The starting design is a nanobody directed at a helix-turn-helix type 11 domain-containing protein from the Parcubacteria group. Residues are numbered sequentially along each chain, without an antibody numbering scheme.

Target sequence: MGICGFVLDQTVQKQDNKQKILDLLQGKGELSNSDIRAVLAVSRRSAVNYTTELEKEGKIEQVGDIGRGVVYRPQK

Starting nanobody: QVQLVESGGGLVQAGGSLRLSCAASGSISNVAVEGWYRQAPGKQRELVAAIFFSGNITYADSVKGRFTLSRDNAKNTVYLQMNSLKPEDTAVYYCNVLADGLYWGQGTQVTVSS

Here is the predicted structure of the unmutated complex.
């Protein structure tokens, strides 16, 4: 249970949570930050981190203004 | 107005089993995910198990191999079969549906005594 093991656990959880967001989008078509926080039981900061990474990877796109009113959709 | 109704909680000895049910009182369209969460006193709510629109099912690491999530579409009901219960599983269990809106049940207490 060293520092290395702790870092690997966080990386695995991040990838799992990113995949959950993609799975949610298959069913709903768009998600708000609050949808993601509720379903994943994660903080606002974590939800933003996951969606930012998914956007950089070209898997989702942001629609609307940054912050309030923003939803995420699968990249088309 | 749709309501989610949980049942099946209670007091059980360690090693025992319970089956939780979550039934919707009306129609919910475009279900993206249905699942169970739990919150123990003084702790944050955590995801226990969820079934996604794709059919994929996810479990928290702490319950894998002991809990099984299933759905009866005819009854519009989601079940959580909890086997080999441990005192650490003691919590209020909530069902949740994300669809056209975000729906939560009232919670059902599960208490596992040693």

All structures and binding effects here are computed by a model, and none is measured.

The nanobody lies across two target helices. On the first, F52 of CDR2 rests against the target's K20, D23 and L24, while the binder's F53 covers G27, N56 hydrogen-bonds to D23 and T58 meets K20. From CDR1, A32 touches the target's G27 and K28, and V33 reaches between the helices to L24 and V39.

In CDR3, L98 spans the target's K28, D35 and V39, the backbone of A99 hydrogen-bonds to K28, and L102 lies against A38. The framework also meets the second helix: Y37 and R45 hydrogen-bond to the backbone of the target's V39 and A38, respectively, and Y37 leans on V39 and A41.

Each round mutates the reference, meaning the most favorably predicted design up to that point, and is compared with it.

## Round 1: L98I/L102V

The complex formed with the binder bearing L98I/L102V is predicted to be much looser than with the reference. These CDR3 leucines contact the target's K28, D35 and V39 (from position 98) and A38 (from 102), and the model cannot place the variant reliably. Both replacements are hydrophobic but branch closer to the backbone, which may spoil the fit. This round cannot separate their effects, and both are dropped.

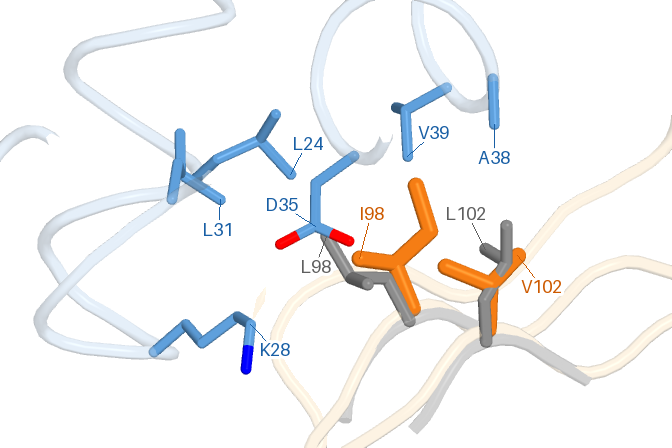
L98I/L102V overlaid on the reference pose near target K28, D35, A38 and V39, with old side chains gray, new ones orange and target residues blue. In every panel, a dashed line is a polar contact in that particular model; only those that persist from model to model count as bonds in the text.

## Round 2: F53L

The F53L variant is predicted to bind the target worse. In the reference, this CDR2 ring covers the target's G27, and with leucine the binding pose becomes uncertain. Glycine has no side chain, so it leaves a flat patch on a helix that a ring plausibly covers better than a branched chain does. F53 stays.

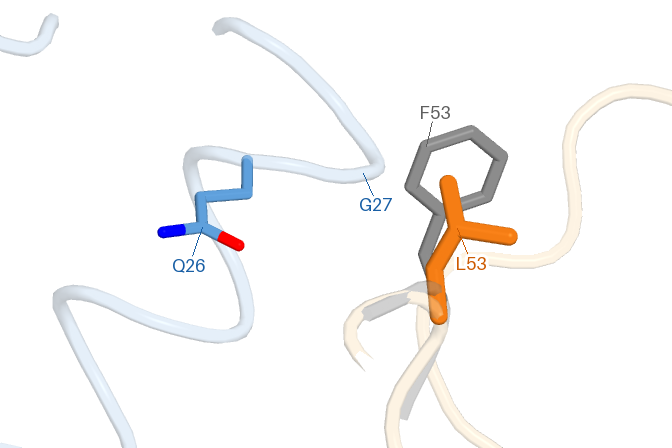
F53L beside target Q26 and G27.

## Round 3: L98F

The L98F variant binds the target worse, the model predicts. The binder's L98 sits among the target's K28, D35 and V39, whereas the phenylalanine variant has no dependable pose. A larger, rigid ring may suit that space less well despite being hydrophobic, so leucine is retained.

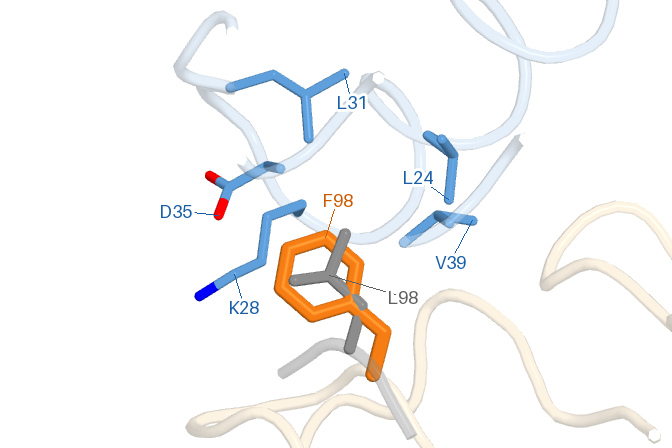
L98F with target L24, K28, L31, D35 and V39.

## Round 4: L102F

After L102F, the binder is expected to bind much more loosely. The original leucine lies against the small methyl group of the target's A38, and with a ring in its place the model finds no convincing arrangement. Extra bulk may disturb this contact or the shape of CDR3. The reference is unchanged.

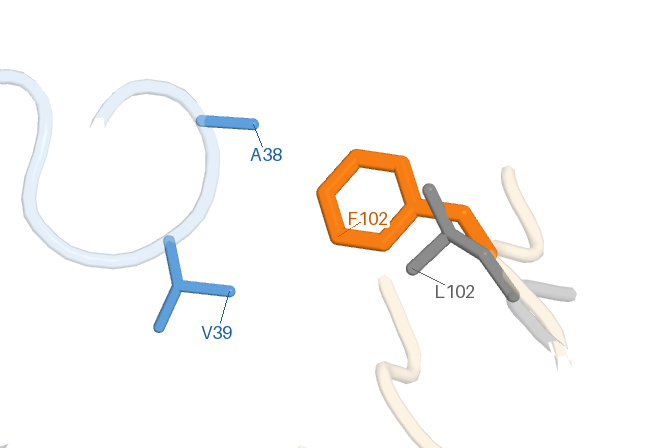
L102F next to target A38 and V39.

## Round 5: N56R

With N56R, the binder is predicted to bind more strongly than the reference. The neutral hydrogen bond from this CDR2 position to the target's D23 becomes a salt bridge. Arginine offers both hydrogen-bond donors and a positive charge to the aspartate, a reasonable explanation for the gain. The N56R design becomes the reference.

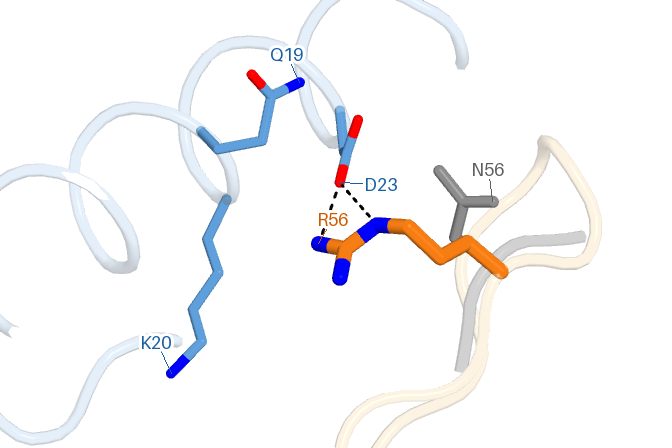
N56R with target Q19, K20 and D23.

## Round 6: L98N

The complex with the L98N binder is modelled as far looser than with the reference. Leucine's contacts with the target's K28, D35 and V39 give way to an unresolved pose. Asparagine is similar in shape but polar, which suggests that the site needs a nonpolar surface against the valine and the carbon stem of the lysine. L98 stays.

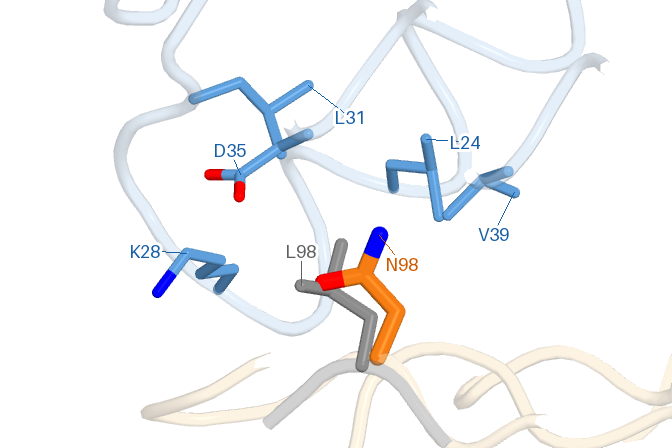
L98N overlaid on the reference pose among target L24, K28, L31, D35 and V39.

## Round 7: F52Y/F53R

The F52Y/F53R variant is expected to bind much worse. In CDR2, Y52 keeps the contacts that phenylalanine makes with the target's K20, D23 and L24. R53 still lies over the target's G27 and adds a hydrogen bond to its backbone.

These contacts do not explain the decline. Burying the tyrosine hydroxyl or losing the ring at 53 could each be costly, but neither is isolated here, and neither mutation is kept. An added hydrogen bond does not guarantee a better prediction.

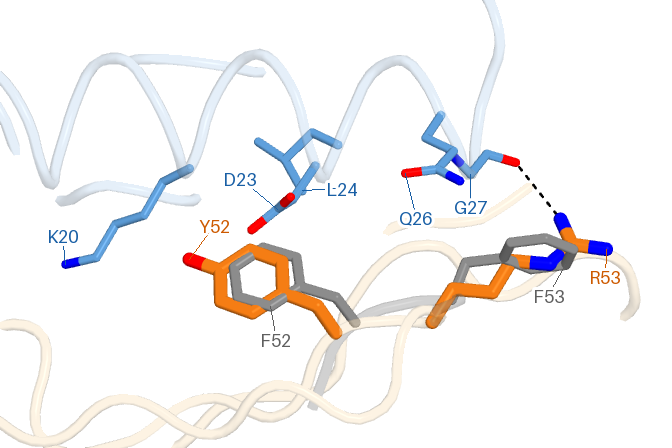
F52Y/F53R with target K20, D23, L24, Q26 and G27.

## Round 8: A32L/L102D

The A32L/L102D variant binds the target far worse, according to the prediction. In the reference, A32 of CDR1 touches the target's G27 and K28, and L102 of CDR3 touches A38. The variant cannot be positioned with confidence. Leucine may crowd the first site, while aspartate brings charge to a nonpolar contact at the second. Either or both could be responsible, and both are discarded.

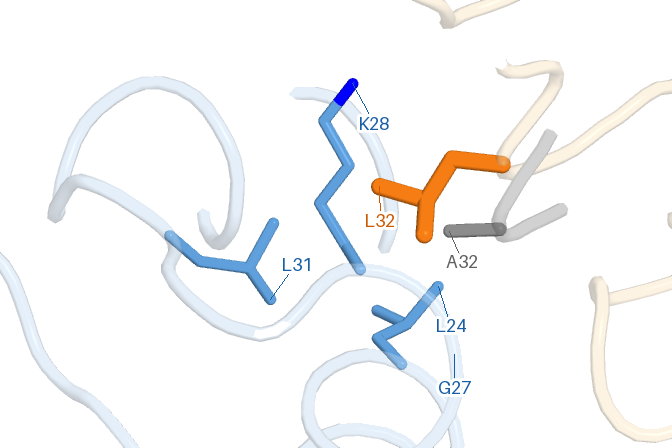
A32L near target L24, G27, K28 and L31.

## Round 9: L102V

After L102V, the binder is predicted to bind far more loosely. Where leucine meets the target's A38, the shorter valine leaves the model without a settled pose. This mutation alone is enough for a decline like that of round 1, leaving the effect of L98I unknown. Since both valine and phenylalanine fare badly, position 102 seems to need leucine's particular length and shape, and it keeps that residue.

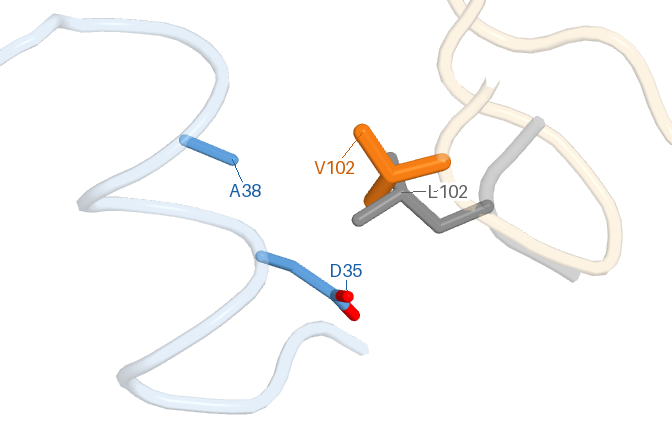
L102V beside target D35 and A38.

## Round 10: V33S

With V33S, the binder is expected to bind more strongly than the reference. Valine at this CDR1 position presses against the target's L24 and V39, while serine only grazes them. Elsewhere, the binder's F52 now reaches V39, and the backbones of F53 and S54 hydrogen-bond to the target's D23. In exchange, the binder's A32 loses its contact with K28, and R56 gives up its salt bridge to D23.

The smaller side chain apparently lets CDR2 settle differently against the target, so the benefit may come from neighboring residues more than from serine's own contacts. V33S joins N56R in the reference.

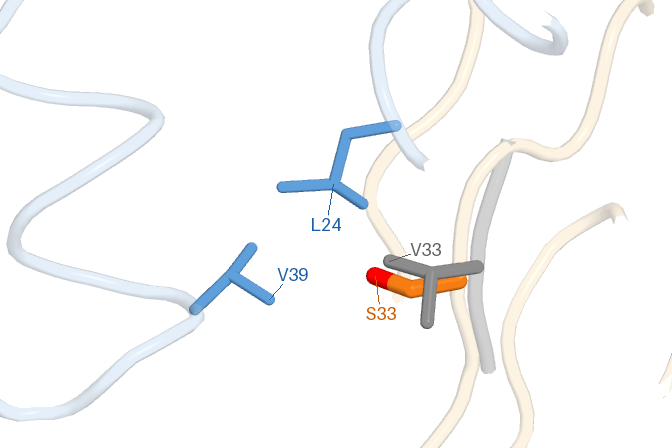
V33S with target L24 and V39.

## Round 11: A32G/F52Y

The complex with the binder bearing A32G/F52Y is computed to be much looser than with the reference. The binder's A32 now rests on the target's L24 and G27, and F52 on K20, D23, L24 and V39; the variant yields no trustworthy pose. Glycine removes a methyl group and makes CDR1 more flexible, while tyrosine brings a hydroxyl into partly hydrophobic surroundings. F52Y has appeared in two unfavorable pairs, but that does not establish its individual effect. Neither mutation goes forward.

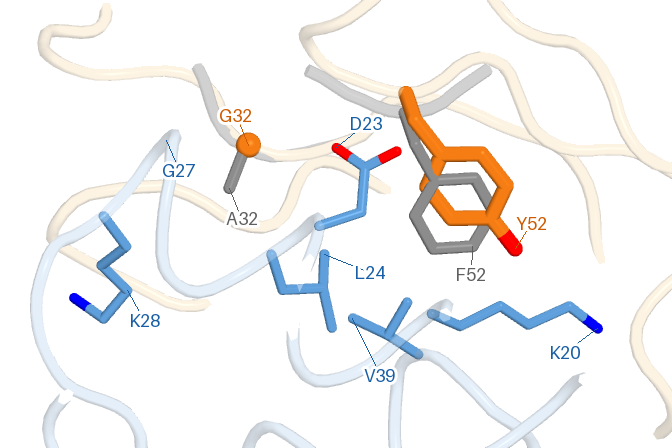
A32G/F52Y overlaid on the reference pose near target K20, D23, L24, G27, K28 and V39.

## Round 12: F53R/S54R

The F53R/S54R variant is predicted to bind much worse. In the reference, both CDR2 residues hydrogen-bond to the target's D23 through their backbones, S54 also does so through its side chain, and F53 covers Q26 and G27. In the variant, R53 keeps only G27 and R54 just brushes Q26. The binder's R56 regains its salt bridge to D23, while framework residue W104 loses contact with the target's A38.

The restored bridge seems a poor trade for the close fit of the loop around D23, although the cost cannot be assigned to either arginine. The reference stands.

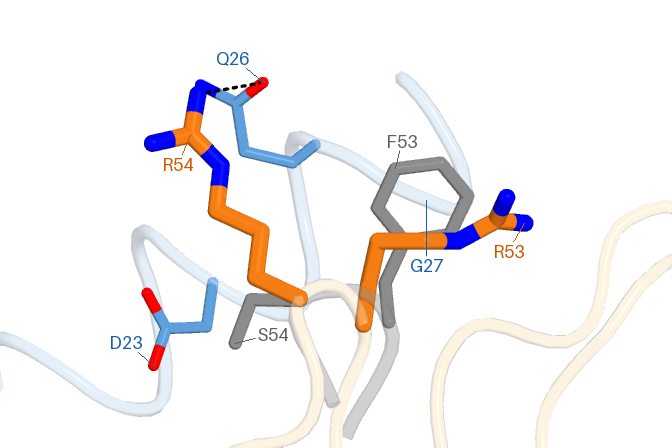
F53R/S54R with target D23, Q26 and G27.

## Round 13: L98M

The L98M variant binds the target worse, the model predicts. In the current reference, L98 touches the target's L24 as well as K28, D35 and V39. Methionine trades L24 for L31 and keeps the rest. Meanwhile, the binder's F52 loses V39, and the backbone bonds from F53 and S54 to the target's D23 disappear. These are the contacts gained with V33S, suggesting that a longer chain in CDR3 can shift how CDR2 sits. Leucine is kept.

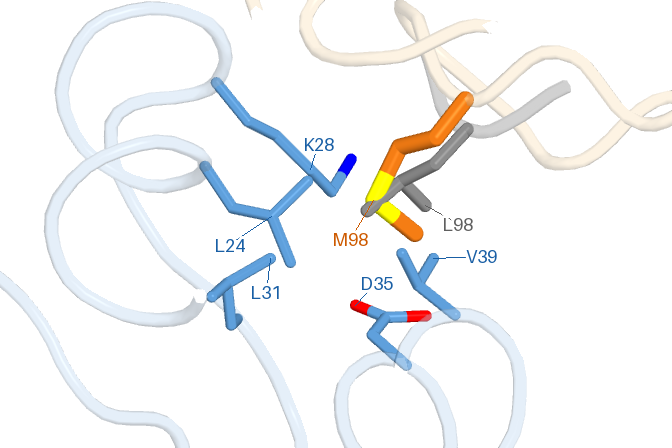
L98M among target L24, K28, L31, D35 and V39.

## Round 14: L98F

After L98F, now on the reference carrying V33S and N56R, the binder is predicted to bind more loosely. This time contacts can be read: the ring keeps the target's L24, K28, D35 and V39 and adds L31. Yet, as with methionine, the binder loses the contact from F52 to V39 and the backbone bonds from F53 and S54 to D23. Broader local contact appears to come at the expense of the fit elsewhere, and L98 remains.

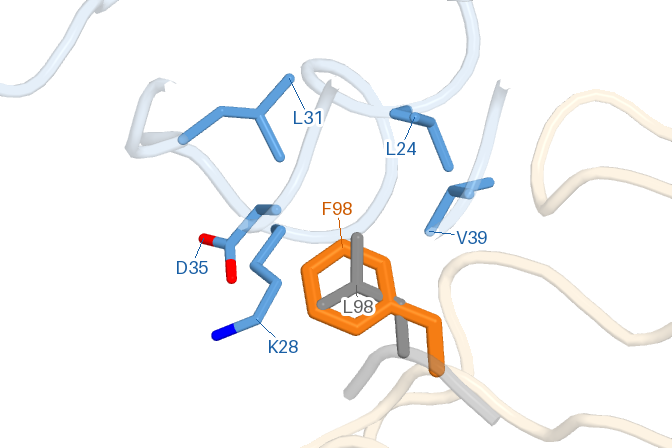
L98F with target L24, K28, L31, D35 and V39.

## Round 15: N96K

With N96K, the binder is predicted to bind far more weakly than the reference. This asparagine at the base of CDR3 makes only glancing contact with the target's V39, and the lysine variant has no reliable placement. So light a contact explains little, though a long, charged side chain may be hard to accommodate beside the hydrophobic valine. N96 stays.

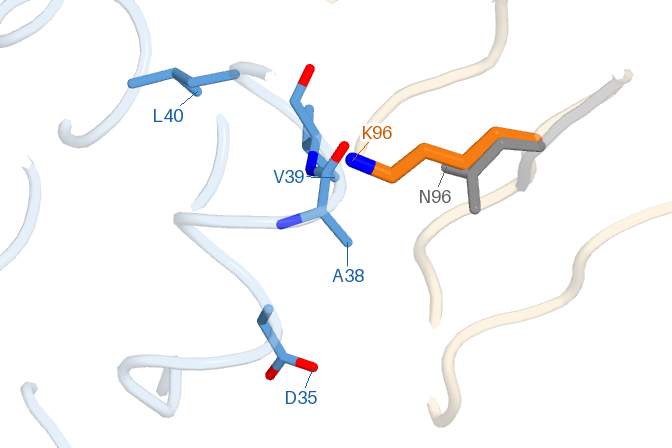
N96K overlaid on the reference pose near target D35, A38, V39 and L40.

## Round 16: L98N

The complex with the L98N binder is again modelled as far looser than with the reference. Leucine here bridges the target's L24, K28, D35 and V39, and asparagine leaves the pose in doubt. On both backgrounds, this polar residue fares worse than phenylalanine does. That supports the inference that position 98 needs hydrophobic character first and a suitable shape second. The mutation is dropped.

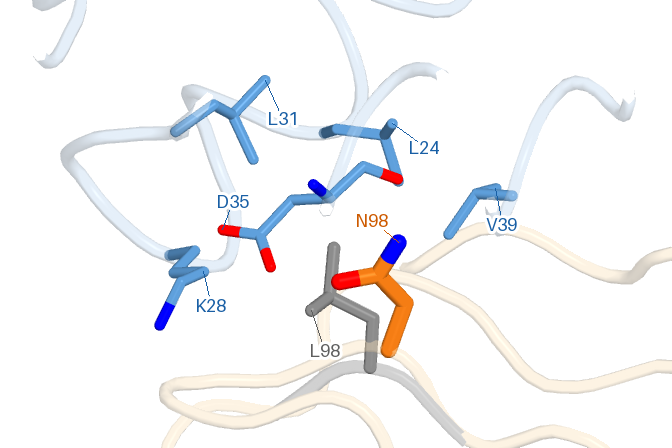
L98N overlaid on the reference pose beside target L24, K28, L31, D35 and V39.

## Round 17: I28L/R56T

The I28L/R56T variant is predicted to bind the target better. The binder's position 28, in CDR1, has no consistent target contact with either side chain. R56, which in this reference forms a salt bridge with the target's D16, becomes a threonine that only skims D23. The binder's F52 gains the target's L40 and lets go of D23, while F53 comes to rest against D23.

Arginine's earlier benefit came with a bridge to D23, which it no longer makes, so a shorter residue may now let CDR2 seat better. I28L could also act through the shape of CDR1, and neither mutation can take sole credit. Both enter the reference.

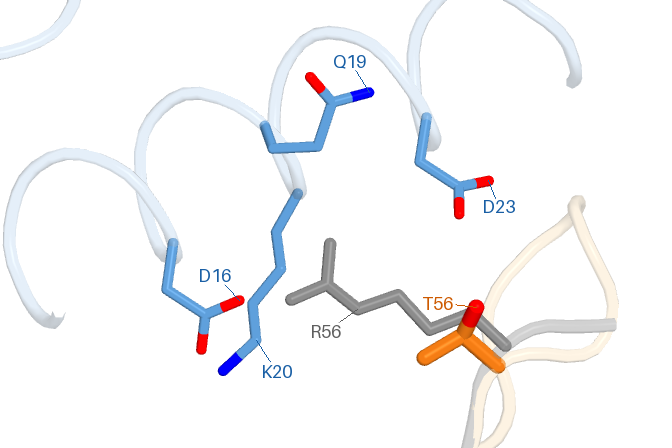
R56T with target D16, Q19, K20 and D23.

## Round 18: F53T

The F53T variant binds the target much worse, according to the prediction. The binder's F53 lies across the target's D23, Q26 and G27 and hydrogen-bonds to D23 through its backbone, whereas threonine retains only G27. The binder's S54 also loses its backbone bond to D23, and F52 moves from L40 back to D23. Together with the leucine result, this suggests that the broad ring both covers the helix and helps hold CDR2 in place. F53 is retained.

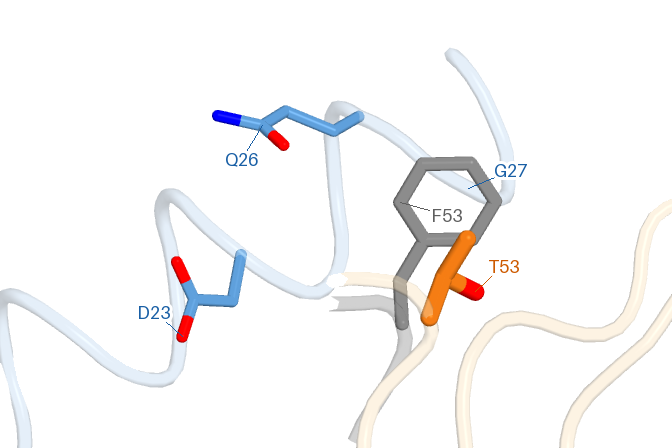
F53T beside target D23, Q26 and G27.

## Round 19: A99Y

After A99Y, the binder is expected to bind about as before. The backbone hydrogen bond from this CDR3 position to the target's K28 gives way to a faint contact with the same residue. The large ring finds little to engage, and the lost bond appears to matter little. With no predicted gain, the reference keeps A99.

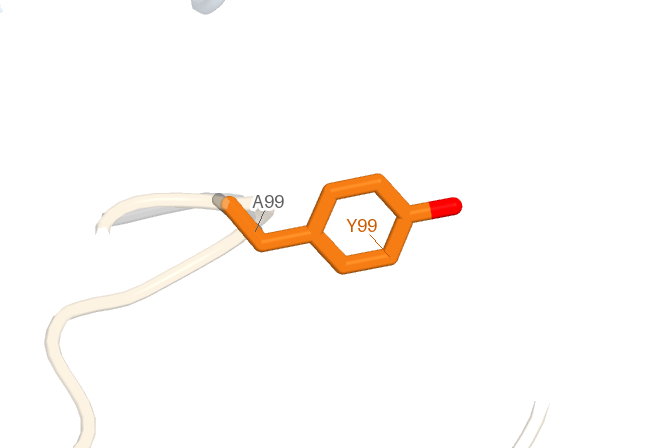
Close-up of A99Y, with no target residue near enough to be drawn.

## The final design

The best design overall comes from round 17 and differs from the start by I28L/V33S/N56T, with position 56 having passed through arginine. It is predicted to bind far better than the starting nanobody, and its interface is modelled with confidence.

Final sequence: QVQLVESGGGLVQAGGSLRLSCAASGSLSNVASEGWYRQAPGKQRELVAAIFFSGTITYADSVKGRFTLSRDNAKNTVYLQMNSLKPEDTAVYYCNVLADGLYWGQGTQVTVSS

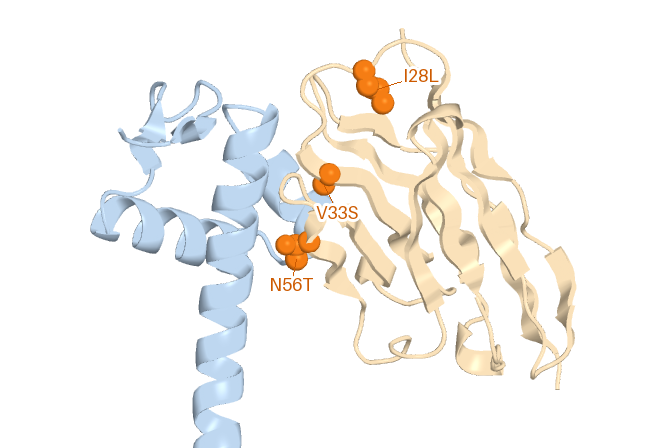
The final complex, with the target pale blue, the binder pale orange and side chains that differ from the start shown as orange spheres.

## What this target wants from a binder

The predictions favor a close fit by CDR2 along the first helix. The binder's F52 reaches the target's K20, L24, V39 and L40, and T58 also meets K20. Phenylalanine at 53 covers D23, Q26 and G27, and is favored over leucine or threonine. The target's D23 is the polar anchor, accepting hydrogen bonds from the backbone of F53 and from both the backbone and side chain of S54.

Around this loop, the predictions lean toward small residues: serine at 33, alanine at 32 against the target's L24 and G27, and threonine at 56, tested only alongside I28L. Arginine at 56 helps when it bridges to D23, but proves dispensable once the loop itself engages that residue.

On the second helix, they favor leucine at 98, reaching from the target's D35 and V39 across to K28, and leucine at 102 against A38. The framework's Y37 and W104 complete this side, though neither is mutated here.

The predictions argue against polar or larger residues at 98, valine or phenylalanine at 102, and lysine at 96. Tyrosine at 52 and arginine at 53 or 54 deserve caution, though they appear only in pairs. Above all, they disfavor gaining a local contact at the cost of CDR2's backbone hydrogen bonds to the target's D23.